The target is a toxin-antitoxin system HicB family antitoxin from Desertifilum.

Target sequence: MSLERIQLNLRLDRHPELFDALKEVSETTGVSINSFAIHALKASLGLEVSTTQPSSSSELASLAAKVEALEKRLEMHHQVLERLAVTPMVF

Starting minibinder: SSELRASARGLRDIYRSLRRQHRAVAGEDSPAVRRLRRKLRELARALREADGSLASYRRIYRLQREVIALMKEVIREIRRAMN

A model of the two together, with the target as the first chain:
Amino acid sequence: MSLERIQLNLRLDRHPELFDALKEVSETTGVSINSFAIHALKASLGLEVSTTQPSSSSELASLAAKVEALEKRLEMHHQVLERLAVTPMVF
Amino acid sequence: SSELRASARGLRDIYRSLRRQHRAVAGEDSPAVRRLRRKLRELARALREADGSLASYRRIYRLQREVIALMKEVIREIRRAMN
């Protein structure tokens, strides 16, 4: 394709809350407004959308952080238990 | 023991989310996901068999460490598939 750039212009002046929400989502997630809008339009129109879209890198990072937090808690509890087990007269 | 059970419930919740994310990118469970599921079943059995002894606590600790290592492996698989 040396297709001409296809562009859709949307008037948002009567929808300021939508524009503000799009800006916030883009700034928060790092996903461009264009990419977010295209994904939402595909979903609305029943076009094929990857089911991994809600599973952004931010959701995976949250799960990884939970695993790290559980690992740290587990290690702290283990250190306490092993100290008690190594002290024979306490046991 | 209630702390150990709460930790195990937390690990099961994370597993469900990781499996869902993994299936979304890979379409089916990988060997790492299957190993993780089996280890969680071993952990559940160890919790049912726990008798308060130091040996049972150490068994549960080891199993939780193994679950965490497998979860990290699954996370790496998902990250690679997203690239």

All structures and binding changes described here were predicted by computation, and none was confirmed by measurement.

## Mutant 1: I75S

The I75S substitution was predicted to be detrimental. On binder helix 3, I75 had rested against the target's L60 and A64, whereas serine only grazed L60. A small polar side chain probably left this hydrophobic patch poorly covered, so the starting design remained the current lead.

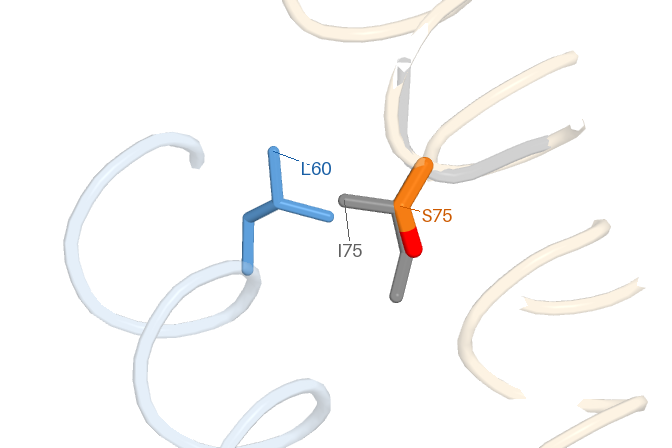
I75S near target L60, with the old side chain in gray, the new one in orange and target residues in blue. The close-ups each come from a single predicted structure, whose polar contacts are dashed; a bond that most other predictions lack is treated as absent in the text.

## Mutant 2: R79K

R79K left predicted binding about where it was. Further along helix 3, lysine lay against target L60 just as arginine had. Both have a long hydrocarbon stem that can meet a leucine.

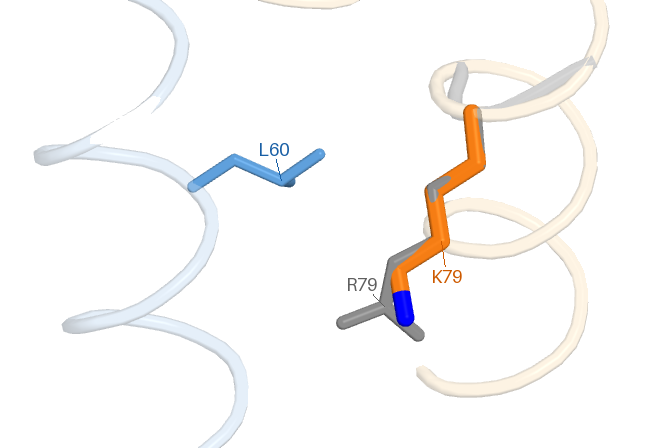
R79K beside target L60.

## Mutant 3: R58W

After R58W, the modelled interface was plausibly less stable. R58, early in helix 3, had formed a salt bridge with target E82. Tryptophan leaned on the target's H78 and L81 instead, and binder Y61 gained a hydrogen bond to H78. These additions apparently did not repay the lost charge pair.

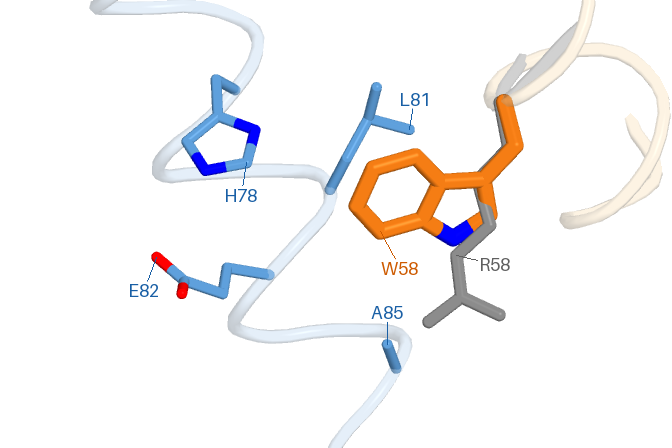
R58W with target H78, L81, E82 and A85.

## Mutant 4: R65A and I75L

Together, R65A and I75L made for a worse binder in the prediction. Alanine gave up R65's salt bridge to target E75 and most of its contact with L74, and binder K72 lost its bridge to target E68. Leucine kept I75's partners, L60 and A64. The lost bridges were plausible causes, but neither substitution was tested alone.

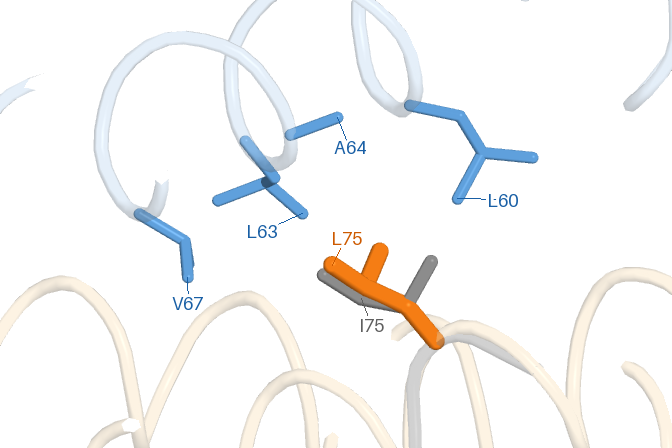
I75L among target L60, L63, A64 and V67.

## Mutant 5: V25Q

Carrying V25Q, the binder was expected to bind much like the current lead. Neither valine nor glutamine at this helix 1 position made lasting contact with the target. Elsewhere, binder Y57 picked up target H78, with no evident benefit.

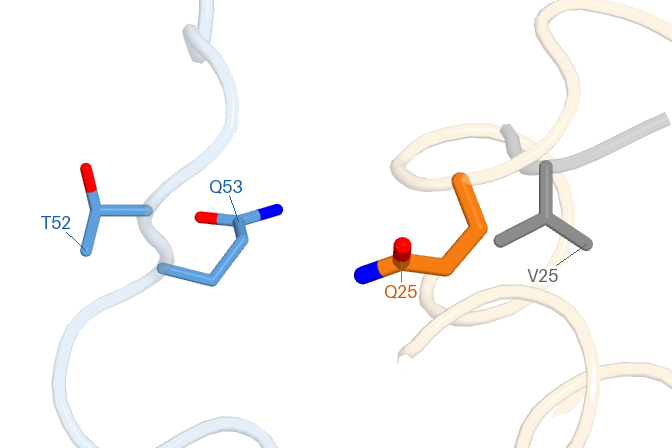
V25Q with target T52 and Q53.

## Mutant 6: Q21E and M71W

With Q21E and M71W in the sequence, predicted affinity was essentially unchanged. On helix 1, E21 traded glutamine's hydrogen bond to target E59 for a salt bridge to K66. On helix 3, W71 kept methionine's contact with target V67 and added L63.

The binder also shifted. The start of helix 1 gained contacts with the target's H77, R83 and L84, while binder L11 and I14 lost their hold on target K66, V67 and L70. Gains and losses may have cancelled.

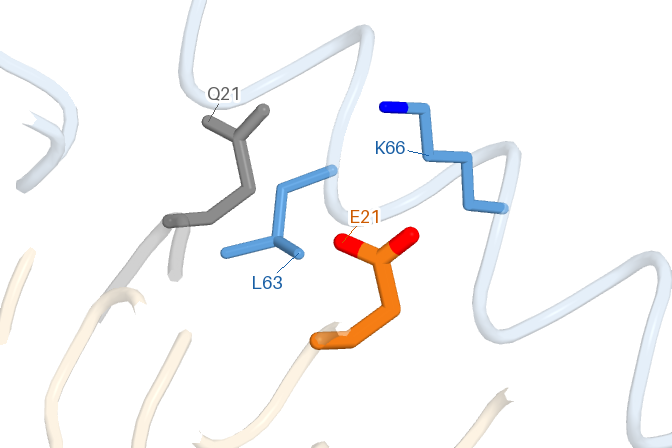
Q21E with target L63 and K66.

## Mutant 7: S7I

S7I was computed to be beneficial. Near the start of helix 1, serine had only brushed target L70, while isoleucine settled against R73 and L74. Its branched hydrocarbon likely filled space beside the leucine and the arginine's stem that serine could not. Binder S1 and L4 also engaged target H77, and binder I14 reached target L70. This mutant became the current lead.

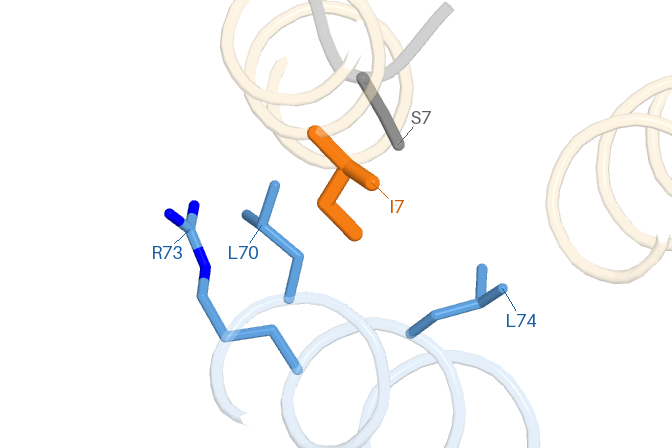
S7I with target L70, R73 and L74.

## Mutant 8: Q21R and Y57H

The pair Q21R and Y57H left computed binding as it was. Arginine replaced glutamine's hydrogen bonds to target S55 and E59 with a salt bridge to E59 and contact with S56. On helix 3, histidine kept tyrosine's contact with target L81 but let go of H77 and H78. A new salt bridge thus came with no net gain.

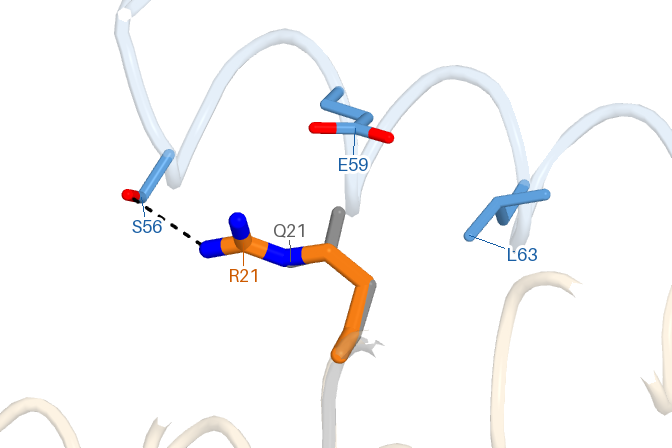
Q21R with target S56, E59 and L63.

## Mutant 9: R79D

The predicted interface after R79D was about as stable as before. The short aspartate scarcely reached target L60, where arginine had rested. Since both lysine and a charge reversal were tolerated, position 79 seemed to contribute little.

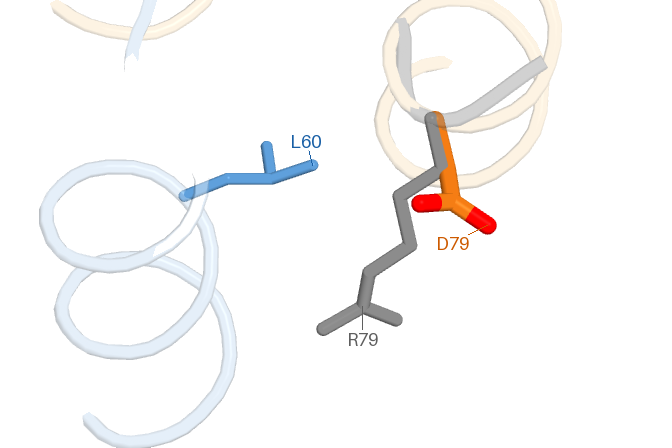
R79D near target L60.

## Mutant 10: Q64A

Against the target, Q64A made for an unchanged binder in the model. In the middle of helix 3, alanine still touched target L74, suggesting that glutamine's amide was dispensable. Binder Q21 and Y57 lost hydrogen bonds, while binder Y61 gained one to the backbone of target H77.

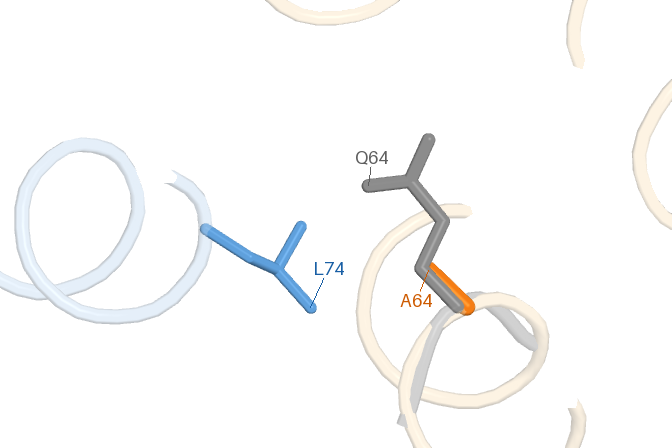
Q64A beside target L74.

## Mutant 11: R65K

With R65K, the design was predicted to be no different a binder from the current lead. Lysine preserved both the contact with target L74 and the salt bridge to E75. Either long, positive side chain appeared able to do this job.

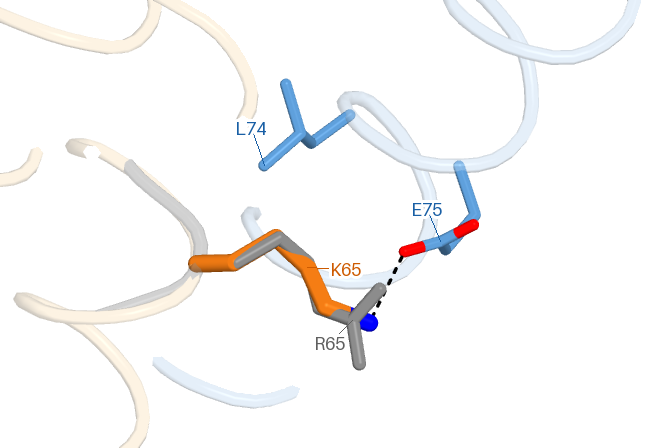
R65K with target L74 and E75.

## Mutant 12: L4Y and L18N

Once L4Y and L18N were in helix 1, expected affinity stayed level. Tyrosine extended leucine's contact with target H77 to L74 and L81. Asparagine still met target L63, though a polar amide is generally a poorer partner for leucine, and binder S17 lost that contact. One substitution may have offset the other, or both may have mattered little.

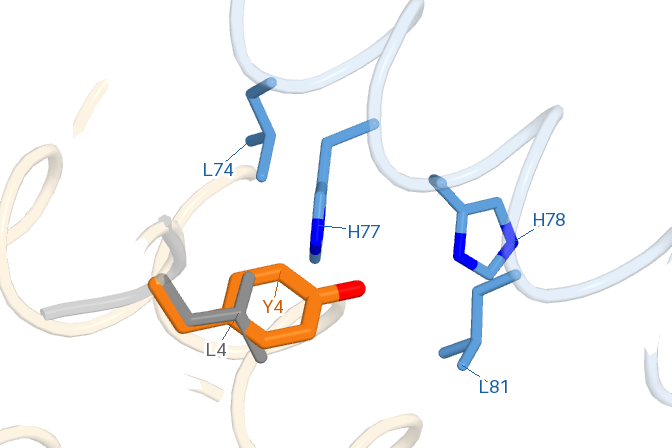
L4Y with target L74, H77, H78 and L81.

## Mutant 13: E3Q and R65D

The combination of E3Q and R65D was predicted to be detrimental. Neutral Q3 stayed against target H77 but lost glutamate's salt bridge to R73. Aspartate at binder position 65 gave up the bridge to target E75 and the contact with L74, and put a negative charge close to E71. Both substitutions undid a charge match, so either could have been responsible.

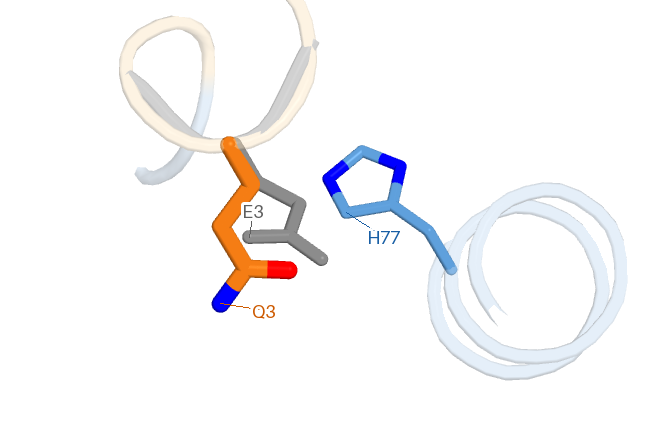
E3Q beside target H77.

## Mutant 14: I7K and K72R

I7K with K72R weakened predicted binding. Lysine at binder position 7 hydrogen-bonded to target H77 but abandoned isoleucine's contacts with R73 and L74, and binder E3 lost its bridge to R73. On helix 3, R72 kept the bridge to target E71 but came away from V67. Losing the helpful isoleucine was a likely cause, though K72R may have contributed.

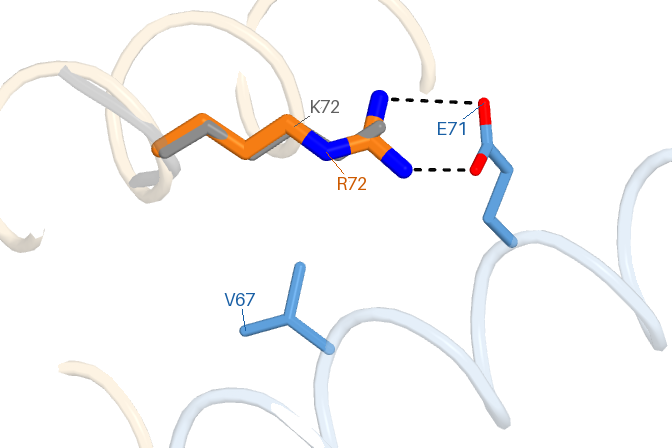
K72R with target V67 and E71.

## Mutant 15: Q21L and Y57E

After Q21L and Y57E, the computed interface was plausibly more stable. Leucine dropped glutamine's hydrogen bonds to target S55 and E59 and nestled against S56 and L60, while binder R20 formed a salt bridge with E59. Glutamate at binder position 57 retained only tyrosine's contact with target L81, which binder L54 now also touched.

Covering L60 with a nonpolar side chain may have been worth more than exposed hydrogen bonds, but this mutant could not separate the two substitutions. Both were carried forward as it became the current lead.

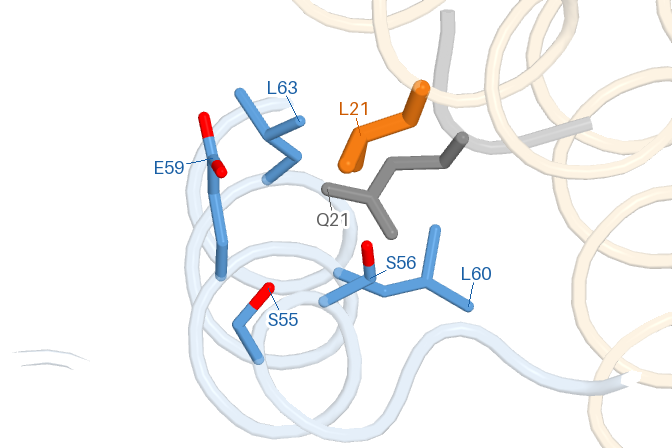
Q21L with target S55, S56, E59, L60 and L63.

## Mutant 16: E57S

E57S made for neither a better nor a worse binder in the prediction. Serine touched target L81 as glutamate had. The negative charge therefore seemed unnecessary, which pointed toward L21, or the removal of tyrosine, as the source of the previous gain.

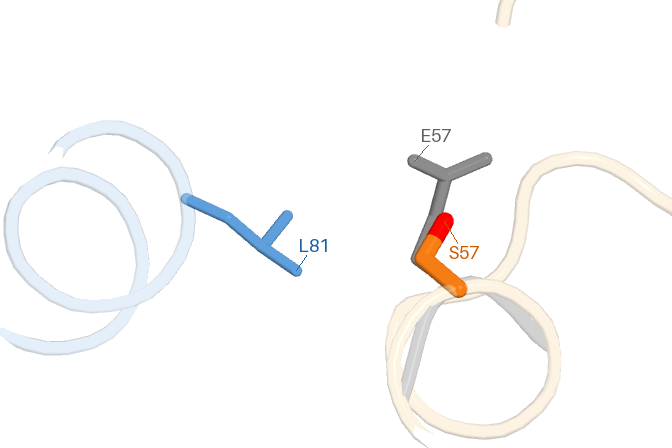
E57S beside target L81.

## Mutant 17: S17H and R65K

Carrying S17H and R65K, the binder was expected to match the current lead. On helix 1, histidine met target L63 as serine had. K65 kept the salt bridge to target E75, added one to E71 and touched L74. The extra contacts brought no clear advantage, in line with the earlier R65K result.

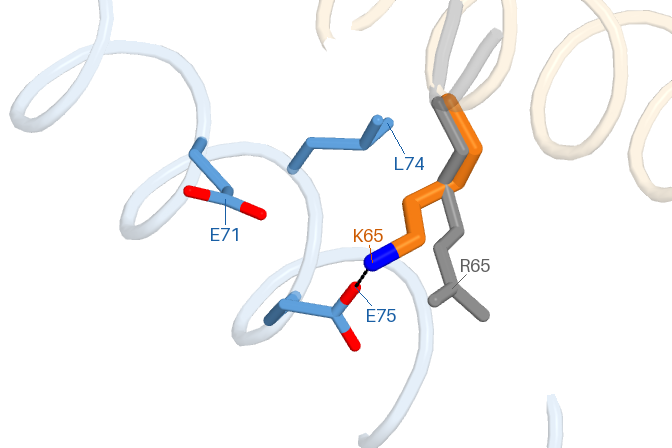
R65K with target E71, L74 and E75.

## Mutant 18: G10L and R20Y

With G10L and R20Y in helix 1, modelled affinity was about the same. Leucine sat against target L70, which glycine had hardly reached. Tyrosine lost arginine's salt bridge to target E59 and found no stable partner. Added hydrophobic contact may have balanced the lost bridge.

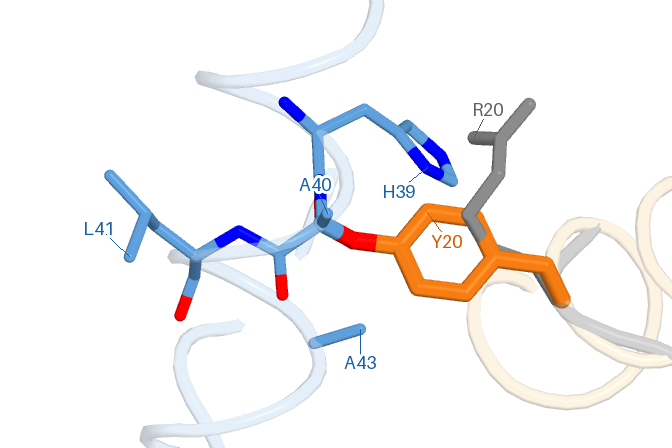
R20Y with target H39, A40, L41 and A43.

## What this target wants

The best design overall was mutant 15, carrying S7I, Q21L and Y57E. It was predicted to bind far better than the starting design, with a confidently modelled interface.

Final sequence: SSELRAIARGLRDIYRSLRRLHRAVAGEDSPAVRRLRRKLRELARALREADGSLASERRIYRLQREVIALMKEVIREIRRAMN

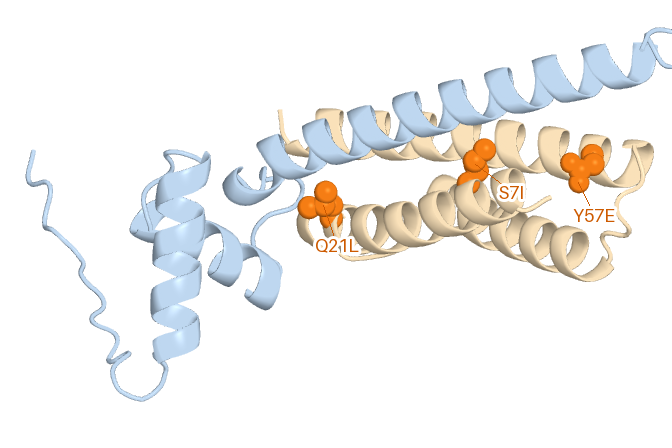
The final complex, with the target in pale blue, the binder in pale orange and side chains that differ from the start as orange spheres.

The predictions favored covering the target helix's hydrophobic stripe, from L60 through L63, V67, L70 and L74 to L81, with binder helices 1 and 3. The clearest evidence was for sizeable aliphatic side chains at binder positions 7 and 75, with less direct support for leucine at 21. Binder L11, I14, L18, Y61, M71 and I78 also lined the stripe, though their individual contributions were not isolated.

Beside the stripe, the predictions favored matched charges: arginine at binder position 58 for target E82, and arginine or lysine at 65 for target E75. Binder E3, R20 and K72 paired with target R73, E59 and E68/E71 respectively, but were never changed alone. Binder positions 25, 57, 64 and 79 appeared tolerant.

The changes to avoid, according to the predictions, were serine at binder position 7 or 75 and tryptophan in place of R58. Lysine at 7 and alanine or aspartate at 65 were also suspect, although each was tested only alongside another substitution.